Let's begin with a leucine. It sits on a loop of our target, an HMA domain-containing protein from Peptoniphilaceae, and our starting nanobody gathers framework and CDR3 side chains around it. Nearby, the target's strands display a patch of lysines.

Here is the target: MKVKYKVESDDLCPNCAAKIEEAVKKIDGVNDANLSFLTLKLKMELADGANEDAIFDEANRLADKLEPGTVLVR

And here is the starting binder: EVQLVESGGGLVQPGGSLTLSCAASGFTGTFKVQAWYRQAPGKKRELVAEIGYDGDTTYMKSVKGRFTISRDNAKNSVYLQMNSLRAEDTAVYYCAAEGAYDGRYYWGQGTLVTVSS

Computed backbone of the complex, before any changes:
Amino acid sequence: MKVKYKVESDDLCPNCAAKIEEAVKKIDGVNDANLSFLTLKLKMELADGANEDAIFDEANRLADKLEPGTVLVR
Amino acid sequence: EVQLVESGGGLVQPGGSLTLSCAASGFTGTFKVQAWYRQAPGKKRELVAEIGYDGDTTYMKSVKGRFTISRDNAKNSVYLQMNSLRAEDTAVYYCAAEGAYDGRYYWGQGTLVTVSS
């Protein structure tokens, strides 16, 4: 199952984007993730039966932790 | 040096079609994302369409169903097919790309599209 979220940030750097992408890939239920610092989109491939709401909340926490002020929007 | 060069802009009547092209040169890696942006006078630049390295596409709401982004990797080129053009599509269109591993993104100089009677 593919999901796409907007990334809102005033200054998302390439290194920060790479760190967020790697962290999101490690969330249980995420098979793949791709975060673009050009288009400010996060795409994820979720495992069948994954809890999207829980994954979204954790991804959002990681994004803000790794780059303060970064918010994922459905 | 990486260069993105847009072409195909011009004057077209409402309801008409144009194809924009973006040729990349000087790049030896893989693009993570390639995209078209546009900017009308007095407005903010907006993302029109994007295509990921895996071929997945995303469009802004107002162009979905009318515009198609596509890619030819053998030619290092990206295209925007614009159909059913409207006056509000008038803008300078910019090609943009994000390198997969170089921590950089690149912009073209833009090509003007004018939709007018």
């Amino acid at each position: 199952m593919k999901v796409k979220y907007k990334v809102e940030s005033d200054d998302l750097c390439p290194n920060c984007a790479a760190k967020i992408e790697e962290a999101v890939k490690k969330i249980d239920g995420v098979n793949d993730a791709n975060l673009s610092f050009l288009t400010l989109k996060l795409k994820m491939e979720l495992a069948d039966g994954a809890n999207e709401d829980a994954i979204f909340d954790e991804a959002n926490r990681l994004a803000d932790k790794l780059e303060p002020g970064t918010v994922l929007v459905r | 040096e990486v260069q993105l060069v847009e072409s195909g802009g011009g004057l077209v009547q409402p309801g008409g079609s144009l194809t924009l092209s973006c040729a990349a040169s000087g790049f030896t890696g893989t693009f993570k994302v390639q995209a078209w942006y546009r900017q009308a006078p007095g407005k903010k630049r907006e993302l029109v369409a994007e295509i990921g390295y895996d071929g997945d596409t995303t469009y802004m709401k107002s162009v979905k169903g009318r515009f198609t982004i596509s890619r030819d990797n053998a030619k290092n080129s990206v295209y925007l097919q614009m159909n059913s053009l409207r006056a509000e599509d008038t803008a300078v269109y910019y090609c943009a790309a994000e390198g997969a591993y170089d921590g950089r993104y690149y912009w073209g100089q833009g090509t003007l599209v004018t939709v007018s009677s």

Residues are numbered straight along each chain, without an antibody scheme. Every structure and effect I describe comes from a prediction model, and real binding may differ.

We first make two mutations, K32N and E50Y. The binder's Lys32, in CDR1, forms a salt bridge with target Glu21, while its Glu50, in CDR2, pairs with target Lys41 and hydrogen-bonds to Thr39. In terms of predicted binding, this is a large setback from the start. The model can no longer place the binder reliably. Lost charge pairing is a plausible cause, though we can't divide the blame, and the start remains the current lead.

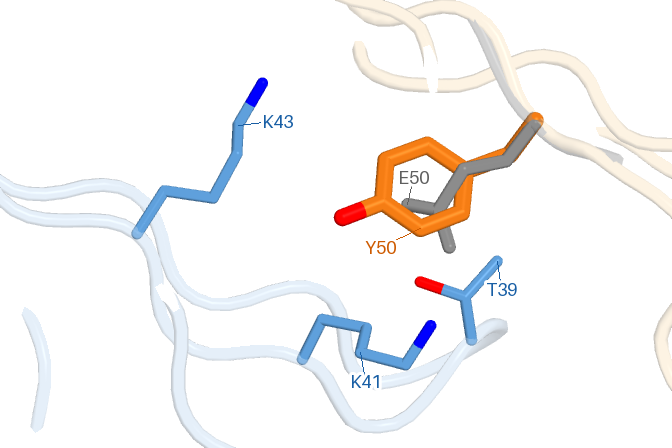
E50Y is overlaid on the earlier pose, with the old side chain gray, the new one orange, and target Thr39, Lys41 and Lys43 blue. Only one of the repeated predictions is pictured each time, with dashes for its possible hydrogen bonds; a bond that most other predictions lack is treated as absent in the text.

Next comes G103R, at a CDR3 glycine that just grazes target Pro14 and Phe37. Following this mutation, the binder is expected to hold about as tightly as the current lead. The arginine hydrogen-bonds to target Asn15, which perhaps only repays the cost of restraining a flexible side chain. We keep the glycine.

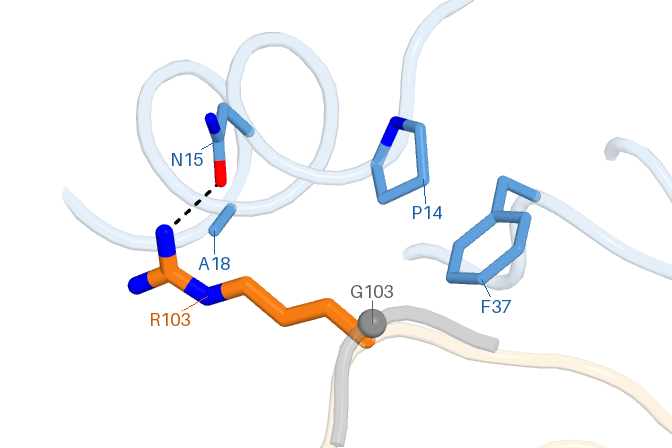
G103R is shown with target Pro14, Asn15, Ala18 and Phe37.

Now take G52K in CDR2 with A100S in CDR3. Neither original residue has a consistent contact with the target. This variant's computed binding falls far short of the current lead's, and no convincing complex emerges. A lysine might crowd CDR2 or repel the target's lysines, but the contacts don't settle it.

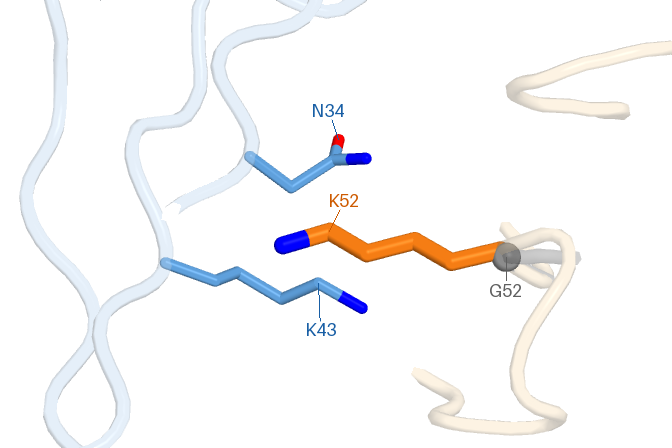
G52K is overlaid on the earlier pose, near target Asn34 and Lys43.

Back to the binder's Gly103 and its light touch on target Pro14 and Phe37. If we apply G103K, predicted binding stays roughly flat. The lysine rests against Pro14 and hydrogen-bonds to target Asn15. As with arginine, these extra contacts seem to be worth little, and the current lead stands.

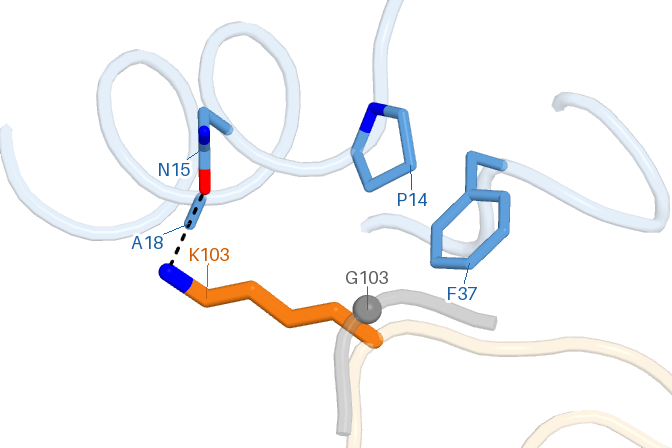
G103K appears beside target Pro14, Asn15, Ala18 and Phe37.

In CDR2, Asp56 makes a salt bridge to target Lys4. Assuming the binder acquires D56S, the modelled complex is much less stable, with no dependable binding geometry. Serine is shorter and uncharged, so the likely loss is the attraction to the lysine patch. We keep the aspartate.

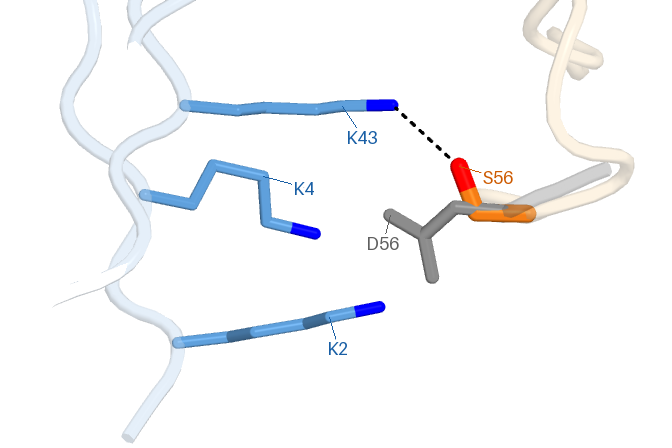
D56S is shown with target Lys2, Lys4 and Lys43.

The next step, Y105W, changes a CDR3 tyrosine that lies against target Phe37 and Leu38, our opening leucine. For predicted binding, it is a long way backward from the current lead. The binder's placement becomes uncertain, possibly because the larger ring system has no room beside that loop.

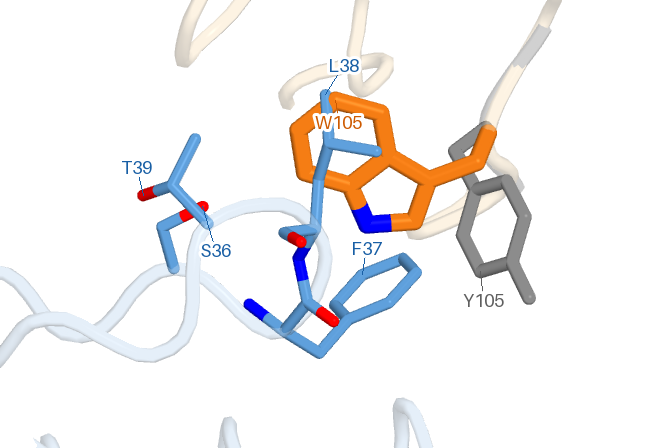
Y105W is overlaid on the earlier pose, by target Ser36, Phe37, Leu38 and Thr39.

Also in CDR3, Glu98 hydrogen-bonds to target Ser36 and to the backbone of Phe37 and Leu38. Following E98V, the binder is expected to bind far less tightly, and the model finds no clear way to dock it. A carboxylate can accept hydrogen bonds from backbone amides, and valine's side chain cannot, so the mutation probably removes an anchor. Glu98 stays.

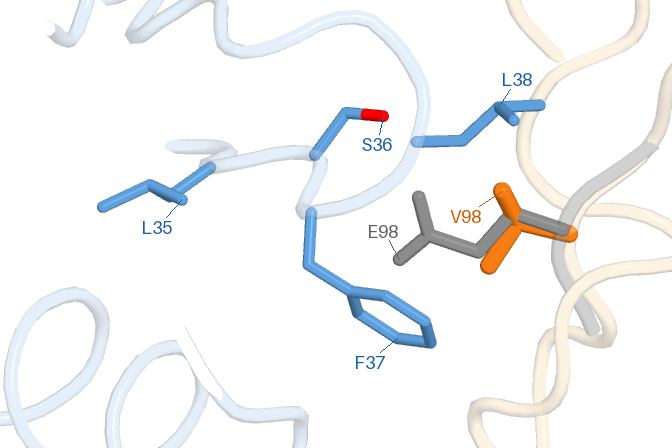
E98V is overlaid on the earlier pose, with target Leu35, Ser36, Phe37 and Leu38.

Now we combine T57S with G103R. Thr57, in CDR2, hydrogen-bonds through its backbone to target Lys4, and the binder's Gly103 skims target Pro14 and Phe37. In predicted binding, this variant outperforms the current lead, so both mutations are carried forward. The serine keeps the backbone bond, and the arginine only brushes target Pro14, Ala18 and Phe37. Since G103R alone makes little difference, the serine or the combination may be responsible, but the contacts don't show why.

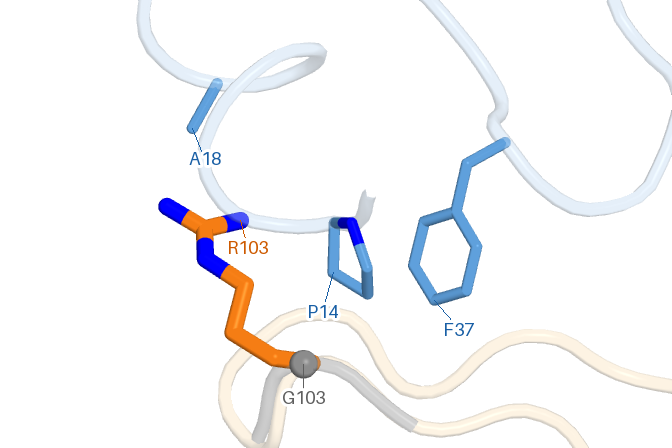
G103R is shown with target Pro14, Ala18 and Phe37.

From there we try E50Q with S57E. The binder's Glu50 engages target Thr39 and Lys41, and its Ser57 has that backbone bond to target Lys4. If both are applied, computed binding drops steeply, leaving no trustworthy complex to inspect. Glutamine cannot keep the salt bridge to Lys41, which may matter, although the new glutamate could also contribute. Neither is kept.

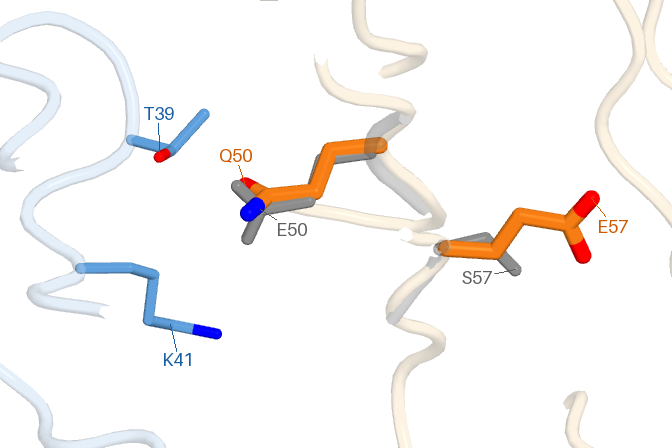
E50Q and S57E are overlaid on the earlier pose, with target Thr39 and Lys41.

In the current lead, Asp56 forms salt bridges with target Lys2, Lys4 and Lys43. Suppose the binder acquires D56Q. The complex is then predicted to be far less stable, and its arrangement is unresolved. Glutamine can still form hydrogen bonds, which suggests that polarity is no substitute for charge here.

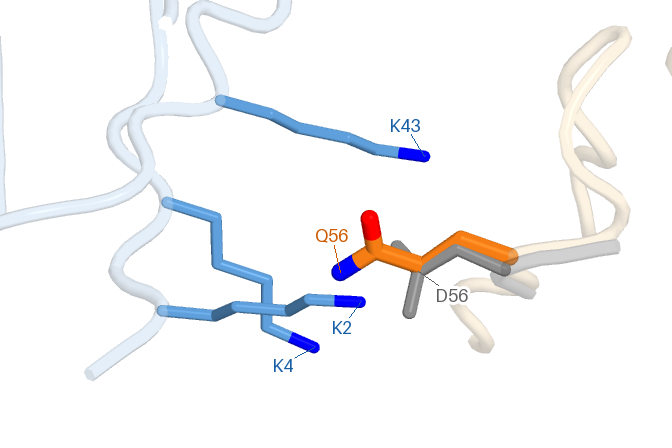
D56Q appears with target Lys2, Lys4 and Lys43.

What about D56L, which offers those same lysines a hydrophobic group of roughly aspartate's shape? In terms of modelled binding, it is a major loss relative to the current lead. Again there is no reliable docking, so a similar shape apparently isn't enough either.

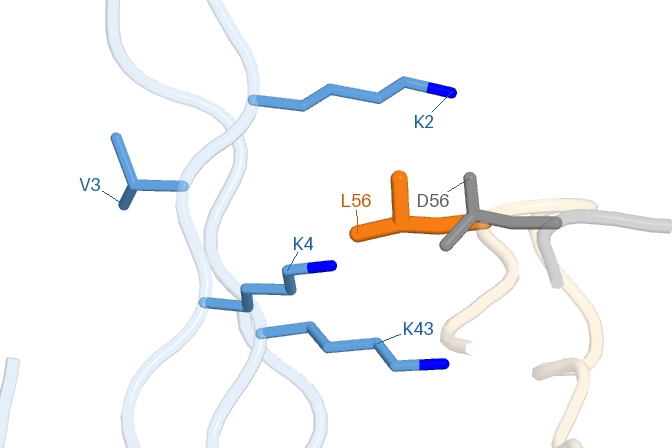
D56L is shown with target Lys2, Val3, Lys4 and Lys43.

D56Y exchanges that salt-bridging aspartate for an aromatic ring. After this mutation, we expect a much looser hold than the current lead's. The tyrosine does lie against target Lys2 and Lys43, while the binder's Thr58 trades its hydrogen bond to target Lys4 for simple packing. Serine, glutamine, leucine and tyrosine all lack the negative charge, and that is the simplest explanation for their shared result.

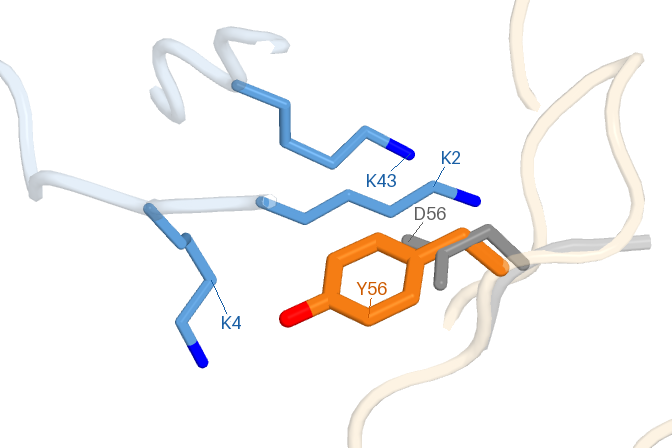
D56Y is drawn with target Lys2, Lys4 and Lys43.

We return to CDR3 for Y105A, removing the ring that rests on target Phe37 and Leu38. This variant's predicted binding surpasses the current lead's, and we adopt it. Alanine still touches Phe37, and new packing appears elsewhere: binder Val33 against target Thr39, and binder Tyr37 against target Leu38. Less bulk may let the loop settle closer, which would also fit the tryptophan result.

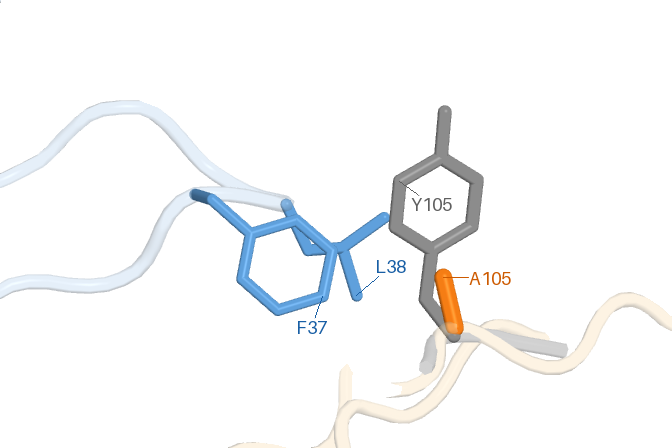
Y105A is shown beside target Phe37 and Leu38.

The next step pairs D54Y with A96L. Asp54, in CDR2, has a salt bridge to target Lys2, and Ala96, in CDR3, touches target Leu38. If we make both mutations, predicted binding goes down sharply, and the binder has no well-defined position. The cause could be lost charge, crowding of Leu38, or both. We set the pair aside.

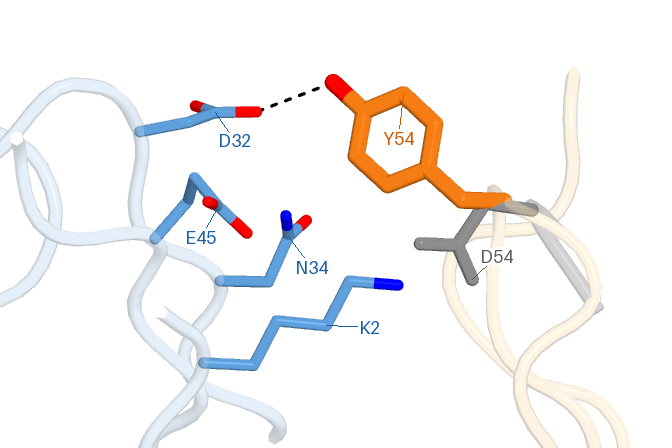
D54Y appears with target Lys2, Asp32, Asn34 and Glu45.

Thr58, in CDR2, hydrogen-bonds to target Lys4. Assuming the binder takes on T58D, the computed complex is more stable, and this becomes the current lead. The aspartate lies against Lys4 and forms salt bridges with it and with target Lys43, although binder Ser57 loses its backbone bond to Lys4. Added negative charge facing the lysine patch probably outweighs that loss.

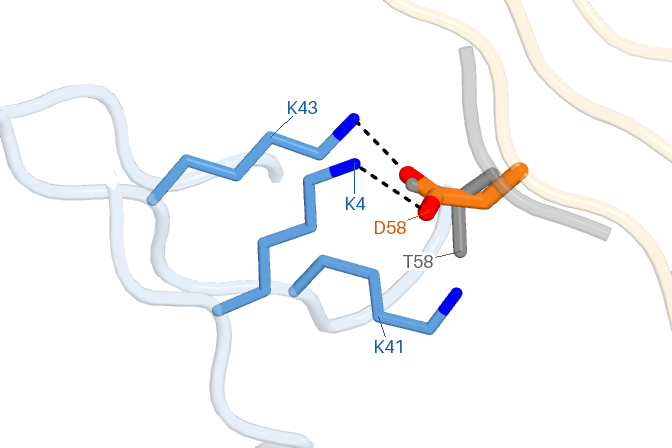
T58D is shown with target Lys4, Lys41 and Lys43.

Then there is Q34M, at a CDR1 glutamine with no persistent target contact. For predicted binding, it is neither a clear gain nor a clear loss against the current lead. Methionine makes no lasting contact either, presumably the reason so little changes, and we keep the glutamine.

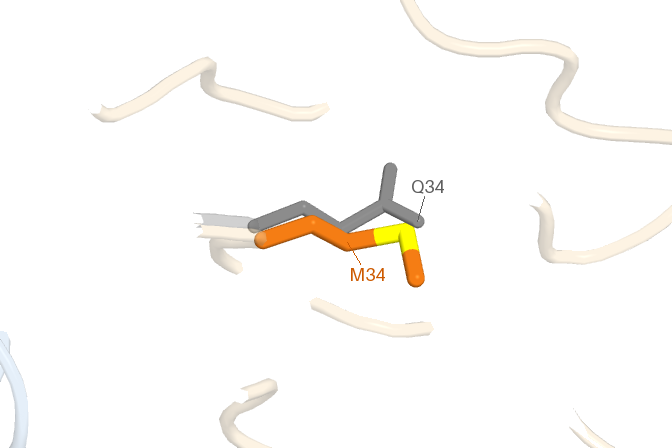
Q34M is shown with no target residue close enough to draw.

So our best design carries T57S, T58D, G103R and Y105A. Its predicted binding is far better than the start's, and the model is confident about its interface.

Here is its sequence: EVQLVESGGGLVQPGGSLTLSCAASGFTGTFKVQAWYRQAPGKKRELVAEIGYDGDSDYMKSVKGRFTISRDNAKNSVYLQMNSLRAEDTAVYYCAAEGAYDRRAYWGQGTLVTVSS

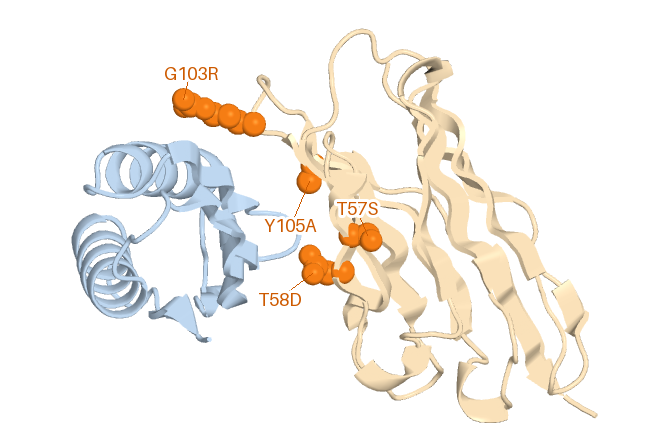
The whole final complex has the target in pale blue and the binder in pale orange, with side chains that differ from the start as orange spheres.

What does this target want from a binder? The predictions favor an acidic CDR2 facing its lysines. Binder Asp56 and Asp58 pair with target Lys4 and Lys43, binder Glu50 with Lys41 and Lys43, and binder Asp54 with Lys2. The evidence is cleanest for Asp56 and Asp58, where single mutations isolate the effect. In CDR1 the charges are reversed, with Lys32 meeting target Glu21, though we only ever change it as part of a pair.

At the target's Phe37 and Leu38 loop, the predictions favor binder Glu98 holding the backbone, binder Tyr37, Ala96 and Trp107 surrounding the leucine, and a small side chain at binder position 105. Binder positions 34 and 103 look more forgiving. What the predictions warn against is neutralizing the binder's Asp56, trading its Glu98 for a hydrophobic residue such as valine, or adding bulk at position 105, where the target's leucine loop seems to need room.